# Changing a nanobody against a Nocardioides oxidoreductase

The target is a deazaflavin-dependent oxidoreductase of the nitroreductase family, from an unclassified Nocardioides: MITSRGAKSGKLRKNPVMRVEKDGVYAAVASKGGAPEHPEWYHNFLADPVVQLQDGPEPALYRARVAEGEERAEWWERAVAQYRPYASYQEKTDREIPVFLLEPVDG

The binder is a 114-residue nanobody that starts as: QVQLQESGGGLVQAGGSLRLSCAASGSSLSLRAMGWYRQAPGKQREFVAISARSQTLYAGSVKGRFTISRDNAKNTVYLQMNSLEPEDTAVYYCNVYRGITEYWGQGTQVTVSA

The predicted pose of the binder on its target:
């Protein structure tokens, strides 16, 4: 579960996402089932990269950034391995589906 | 309850510098992260920078020009703004996290003239 600030409203938004994780870093895949537009939370993460993520009993703070180049390619493969329909979603749309990486904010 | 007070805003010419300060006060302060957001007239509030214990993050538009720092003993965060541009004109808001709960300051105006 990811909680982020709405880019337009400023209010907190909760979004369930597929669990794609390695070494405490998470990927949030902005697939929206292959729709032509990005999901609303894509814009929210760009406007405010400080998000909350809950994978277990307690939420924690993370920072979101867009993966690019080889890093994106590695995480995309990991995401497809976890949830194969992502490959089909990419075929449905002309947009390159963004992959956000969520890295822990320590402390 | 955490209360925040920003200071250091003002009018500066393009290419100039300003240093913003934000002091947090309240009982039982253990602040996970402290940061800055800004809001220009007619625009939505946008992220500027955040300082966690060992990590910093900057918005792309300010990276290389702005530097965030903090003094944990004083529960104070600073924003050194160099090479200011008119597009940096905004009300700058301090933002802090105690755990996952966030608190906001009242804002300080920064105006950059051409």
């Amino acid at each position: 579960m990811i909680t982020s600030r709405g880019a337009k409203s400023g209010k907190l938004r909760k979004n369930p996402v597929m669990r794609v994780e390695k070494d405490g870093v998470y990927a949030a895949v902005a697939s929206k089932g292959g729709a032509p537009e990005h999901p609303e939370w894509y814009h929210n993460f760009l406007a405010d990269p400080v998000v909350q993520l809950q994978d277990g009993p307690e939420p924690a703070l993370y920072r979101a950034r867009v993966a690019e180049g080889e890093e994106r390619a590695e995480w995309w493969e990991r995401a497809v391995a976890q949830y194969r329909p992502y490959a089909s979603y990419q075929e449905k749309t002309d947009r390159e589906i963004p992959v956000f990486l969520l890295e822990p904010v320590d402390g | 309850q955490v209360q925040l007070q920003e200071s250091g805003g003002g009018l500066v010419q393009a290419g100039g510098s300003l240093r913003l300060s934000c002091a947090a006060s309240g009982s039982s302060l253990s602040l996970r992260a402290m940061g800055w957001y800004r809001q220009a007239p007619g625009k939505q509030r946008e992220f500027v920078a955040i300082s966690a214990r060992s990590q910093t993050l900057y918005a792309g538009s300010v990276k290389g020009r702005f530097t965030i720092s903090r003094d944990n003993a004083k529960n104070t965060v600073y924003l050194q703004m160099n090479s200011l541009e008119p597009e940096d004109t905004a009300v700058y808001y301090c933002n802090v996290y105690r755990g996952i709960t966030e608190y906001w300051g009242q804002g300080t105006q920064v105006t950059v003239s051409a």

Numbering runs sequentially along each chain, not by an antibody scheme. The target site combines strand residues, including Arg5, Val50, Gln52, Leu61 and Arg63, with loop residues such as Asp48, Pro49 and Val105 to Gly107.

All structures and effects reported here are computed from predicted complexes, and none is measured. Each mutant is built on and compared with the baseline, the best design so far. Initially this is the starting nanobody, which has no reliable placement on the target.

Mutant 1 has arginine in place of Ile50 in the binder's CDR2, where no original contacts can be assigned. The change is predicted to be deleterious. The binder's placement stays uncertain, so contacts offer no explanation.

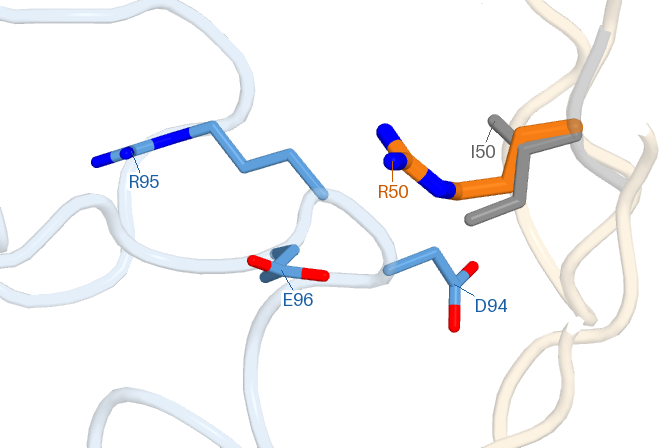
Arginine (orange) in place of Ile50 (gray), near target Asp94, Arg95 and Glu96 (blue), with the old binder laid onto the new pose. Throughout, dashed lines are the polar contacts of just the one model drawn; only those that persist from model to model count as bonds in the text.

Mutant 2 combines valine in place of Ala33 in CDR1 with methionine in place of Tyr97 in CDR3. Neither old residue has a known partner. Together they are predicted to be deleterious, and with no dependable pose, neither can be singled out.

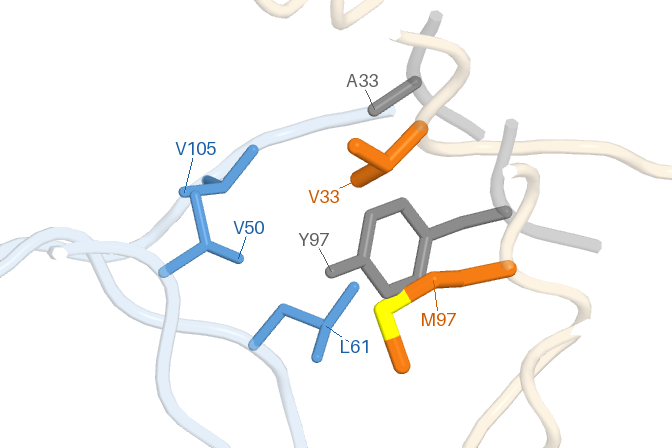
Methionine in place of Tyr97 and valine in place of Ala33, with target Val50, Leu61 and Val105.

Mutant 3 puts tyrosine in place of both Gln55 in CDR2 and Ile100 in CDR3, whose contacts are likewise unknown. The prediction is deleterious, and the complex remains too uncertain to show why.

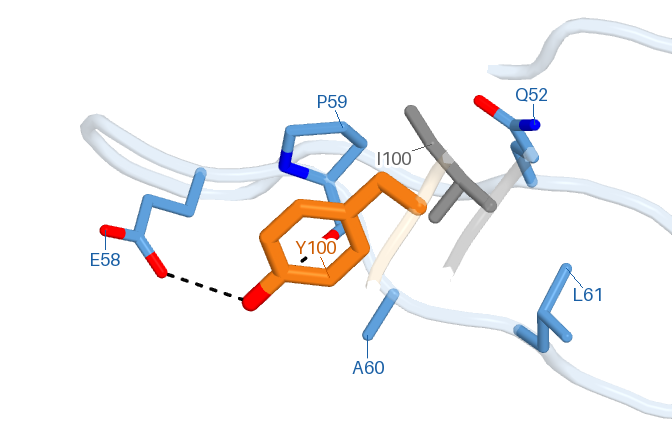
Tyrosine in place of Ile100, with target Gln52 and Glu58 to Leu61.

Mutant 4 carries only tyrosine in place of Ile100, on the same unplaced baseline. This is predicted to be neutral, again without a reliable pose. The previous loss therefore probably involves Tyr55, alone or in combination.

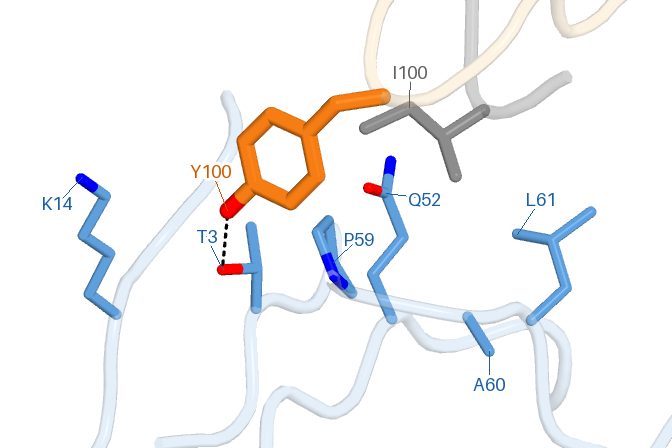
Tyrosine in place of Ile100, with target residues including Thr3, Gln52 and Leu61.

Mutant 5 has arginine in place of Gly99 and aspartate in place of Glu102, two CDR3 residues with no assignable contacts. The pair is predicted to be neutral, and the binder still finds no settled position.

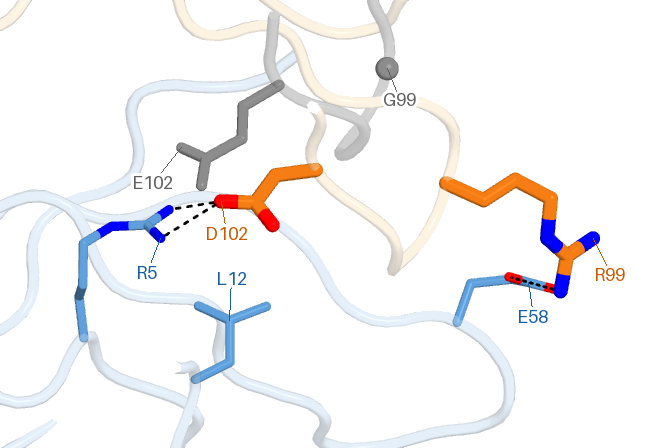
Aspartate in place of Glu102 and arginine in place of Gly99, with target Arg5, Leu12 and Glu58.

Mutant 6 introduces threonine in place of Ala52 in CDR2, which also lacks known partners. The predicted effect is neutral. A pose does emerge, with Thr52 lying against target Val105 and Asp106 and hydrogen bonding to the Val105 backbone, but the starting design remains the baseline.

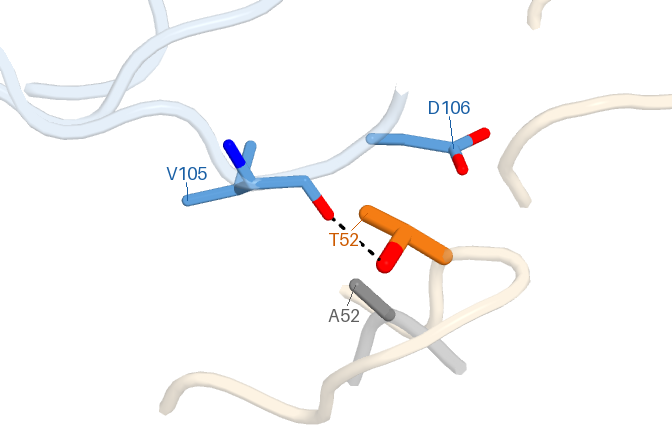
Threonine in place of Ala52, with target Val105 and Asp106.

Mutant 7 has tyrosine in place of Leu57, another CDR2 residue with undefined contacts. This change is predicted to be beneficial and enters the baseline. The binder now has a credible pose, with Tyr57 resting on target Arg63. An aromatic ring offers a broad face to arginine's flat, charged group, which may help anchor the loop.

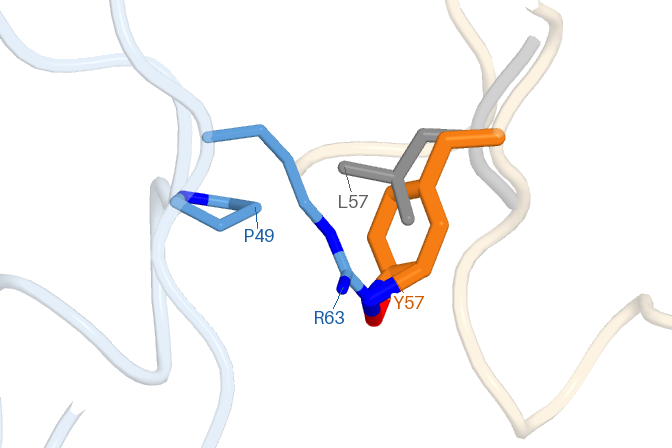
Tyrosine in place of Leu57, with target Pro49 and Arg63.

Mutant 8 has valine in place of Ile100, which in the new baseline lies against target Gln52, Pro59, Ala60 and Leu61. The change is predicted to be neutral. Valine keeps all these neighbors and adds a hydrogen bond from its backbone to target Gln52, so isoleucine's extra carbon seems dispensable.

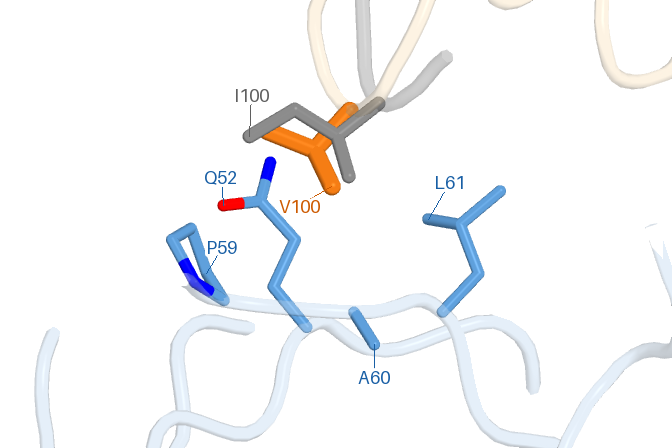
Valine in place of Ile100, with target Gln52, Pro59, Ala60 and Leu61.

Mutant 9 puts aspartate in place of Ala52, which grazes target Val105 and Asp106. The result is predicted to be deleterious, and the pose becomes unreliable. A negative charge may be poorly accommodated between a hydrophobic valine and another aspartate.

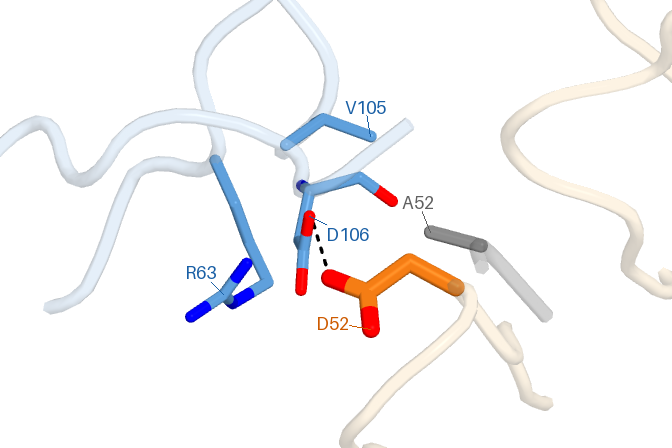
Aspartate in place of Ala52, with target Arg63, Val105 and Asp106.

Mutant 10 has glycine in place of the same Ala52, at the edge of target Val105 and Asp106. Predicted to be beneficial, it joins Tyr57 in the baseline. Gly52 only brushes target Val105, but binder Ile50 now packs against that valine, and Tyr57 gains contact with target Glu103 and a hydrogen bond to the Pro104 backbone. Binder Arg32 loses its hydrogen bond to the Val105 backbone, and binder Gln44 leaves target Ala7 and Lys8. Removing the side chain probably gives CDR2 the room or flexibility to settle better.

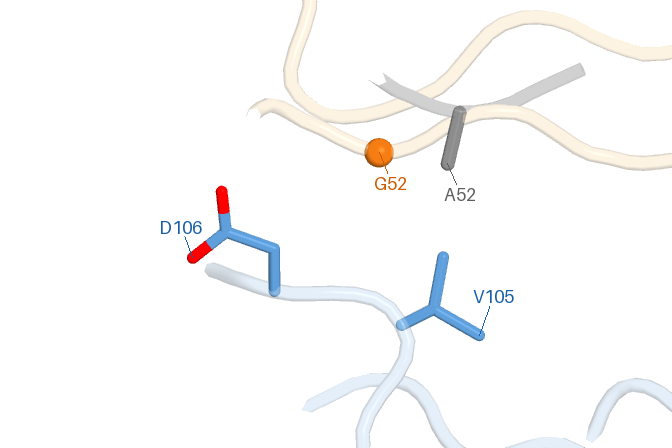
Glycine in place of Ala52, with target Val105 and Asp106.

Mutant 11 has glutamine in place of Ser54, a CDR2 residue in light contact with target Asp106. A neutral effect is predicted. Glutamine merely skims target Gly107 instead, suggesting a peripheral position.

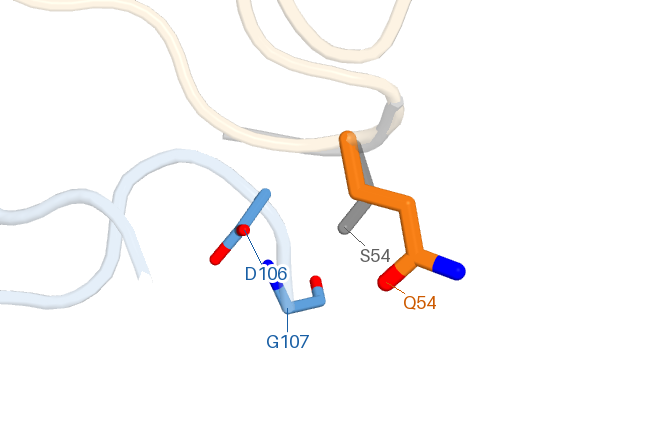
Glutamine in place of Ser54, with target Asp106 and Gly107.

Mutant 12 puts lysine in place of Arg53 in CDR2, which brushes target Val105 and Asp106. The swap is predicted to be neutral. Lysine keeps both the positive charge and the faint contacts, which likely explains the similarity.

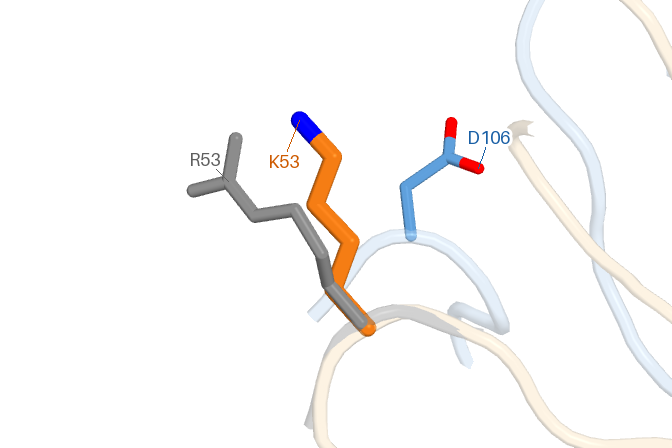
Lysine in place of Arg53, with target Asp106.

Mutant 13 pairs glycine in place of Ala33 with leucine in place of Ile100. The alanine grazes target Leu61 and Val105, while the isoleucine rests on target Gln52 and Pro59. The combination is predicted to be neutral. Gly33 adds a faint contact with target Asp106. Leu100 extends to target Ala60 and Leu61 and hydrogen bonds through its backbone to Gln52, much as valine does, apparently to little advantage.

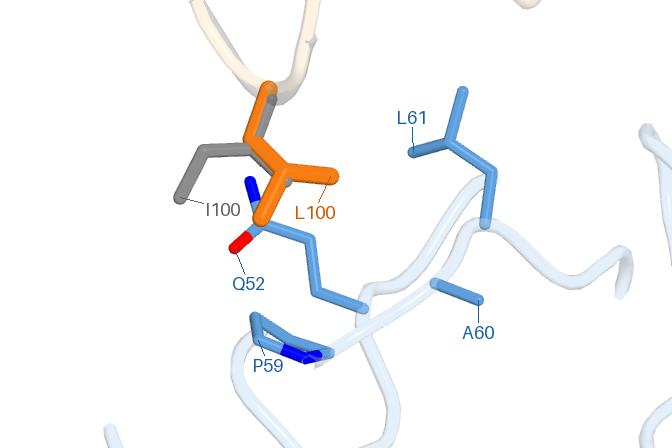
Leucine in place of Ile100, with target Gln52, Pro59, Ala60 and Leu61.

Mutant 14 has phenylalanine in place of Ile50, which packs against target Val50 and Val105, and asparagine in place of Ser54, which skims target Asp106. The pair is predicted to be strongly deleterious. Phe50 meets the same valines, while Asn54 has no lasting partner. Binder Arg32, Phe47 and Tyr57 lose their packing with target Leu61, Val50 and Glu103, respectively, although binder Gln44 regains target Lys8. The bulky ring may wedge the surfaces apart, but neither change is tested alone.

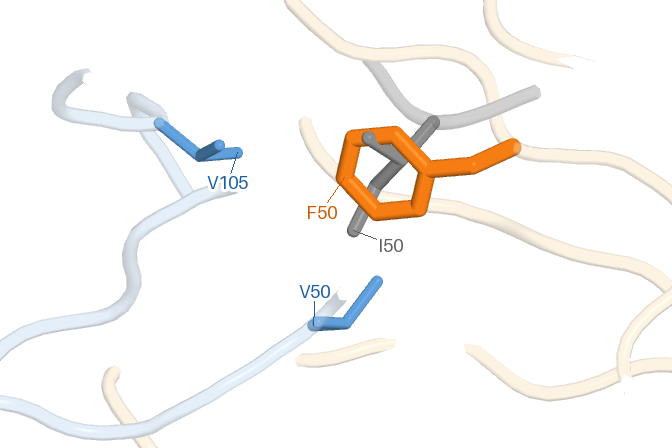
Phenylalanine in place of Ile50, with target Val50 and Val105.

Mutant 15 introduces serine in place of Gly99, which makes no consistent contact with the target. This is predicted to be neutral. Serine just grazes target Leu61, probably too lightly to matter.

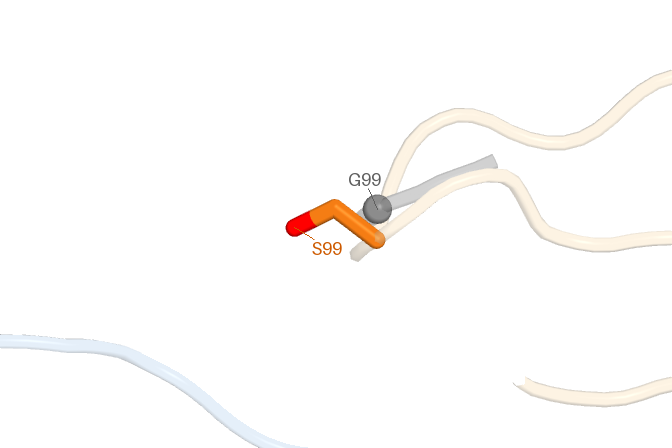
Serine in place of Gly99, with no target residue close enough to be drawn.

Mutant 16 has arginine in place of Gly52, which brushes target Val105. The predicted effect is strongly deleterious, and the binder loses its defined placement. Both charges have now fared poorly here, while threonine is tolerated in the starting design and glycine improves on alanine. The position seems to suit compact, uncharged residues.

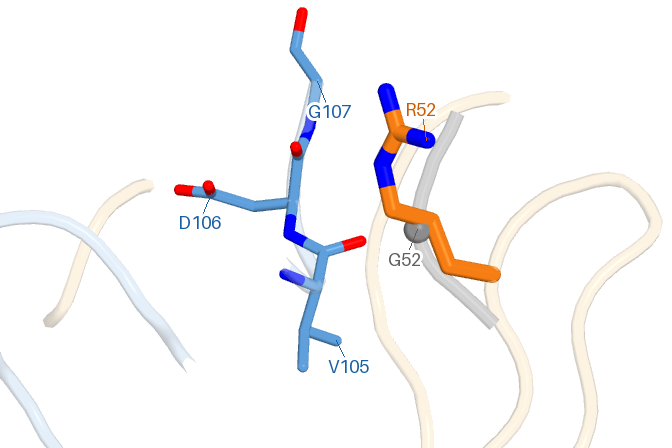
Arginine in place of Gly52, with target Val105, Asp106 and Gly107.

Mutant 17 combines phenylalanine in place of Ile100, which lies on target Gln52 and Pro59, with arginine in place of Glu102, which forms a salt bridge with target Arg5. Together they are predicted to be beneficial, and both enter the baseline. Phe100 spreads across target Thr3, Ser4, Arg5, Leu12, Val50, Val51, Gln52 and Leu61, and its backbone hydrogen bonds to Arg5. Arg102 forms a salt bridge with target Asp48 and packs against Arg5 despite their like charges. Elsewhere, binder Ala33 meets target Gly107, the backbones of binder Arg53 and target Asp106 hydrogen bond, and binder Arg32 leaves target Leu61. The ring may cover this partly hydrophobic surface better than the aliphatic residues do, and the new salt bridge may offset the lost one, but their contributions cannot be separated.

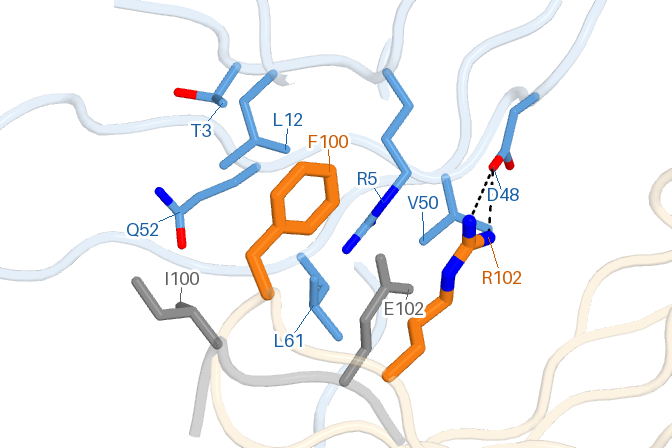
Phenylalanine in place of Ile100 and arginine in place of Glu102, with target residues including Arg5, Leu12, Asp48, Val50 and Leu61.

Mutant 18 puts aspartate in place of Thr101, a CDR3 residue that lightly touches target Arg5. The change is predicted to be neutral. Aspartate's contact is just as slight and forms no salt bridge, so a nearby opposite charge seems insufficient by itself.

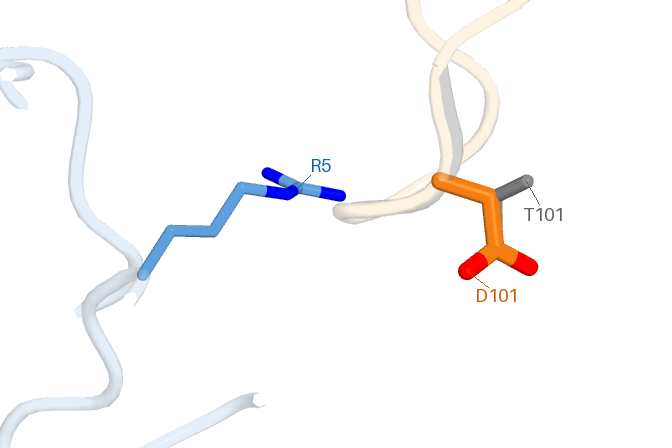
Aspartate in place of Thr101, with target Arg5.

The best design overall is mutant 17, carrying Gly52, Tyr57, Phe100 and Arg102. It is predicted to be far better than the start, with a moderately confident interface. Its sequence is: QVQLQESGGGLVQAGGSLRLSCAASGSSLSLRAMGWYRQAPGKQREFVAISGRSQTYYAGSVKGRFTISRDNAKNTVYLQMNSLEPEDTAVYYCNVYRGFTRYWGQGTQVTVSA

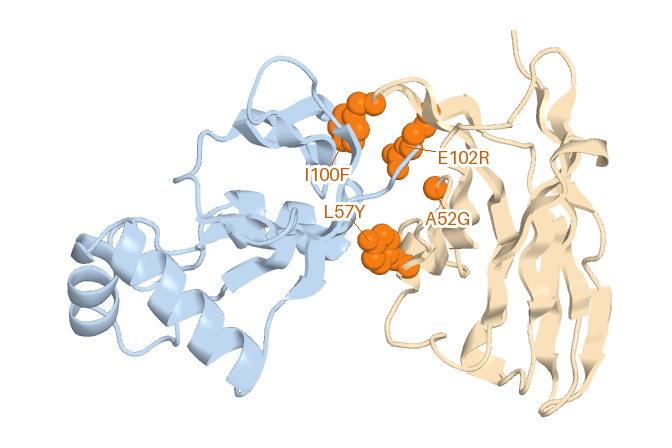
The final complex, with the target pale blue, the binder pale orange and the side chains that differ from the start as orange spheres.

For this target, the predictions favor a binder that grips with both CDR2 and CDR3. In CDR2, they favor tyrosine at 57 against target Arg63 and Glu103 to Val105, glycine at 52, and the original isoleucine at 50 against target Val50 and Val105. In CDR3, they favor phenylalanine at 100 over the strand surface, together with arginine at 102 reaching target Asp48.

Unchanged binder residues complete the modelled interface. Tyr97 rests on target Val50 and Leu61, framework Phe47 on target Pro49 and Val50, and framework Tyr37 hydrogen bonds to target Asp48. The backbones of binder Arg53 and Tyr58 hydrogen bond to target Asp106 and Arg63, respectively.

The single changes tried at binder positions 53, 54, 99 and 101 make little predicted difference. The predictions argue against charge at binder position 52 and arginine at 50, and less directly against phenylalanine at 50 and tyrosine at 55.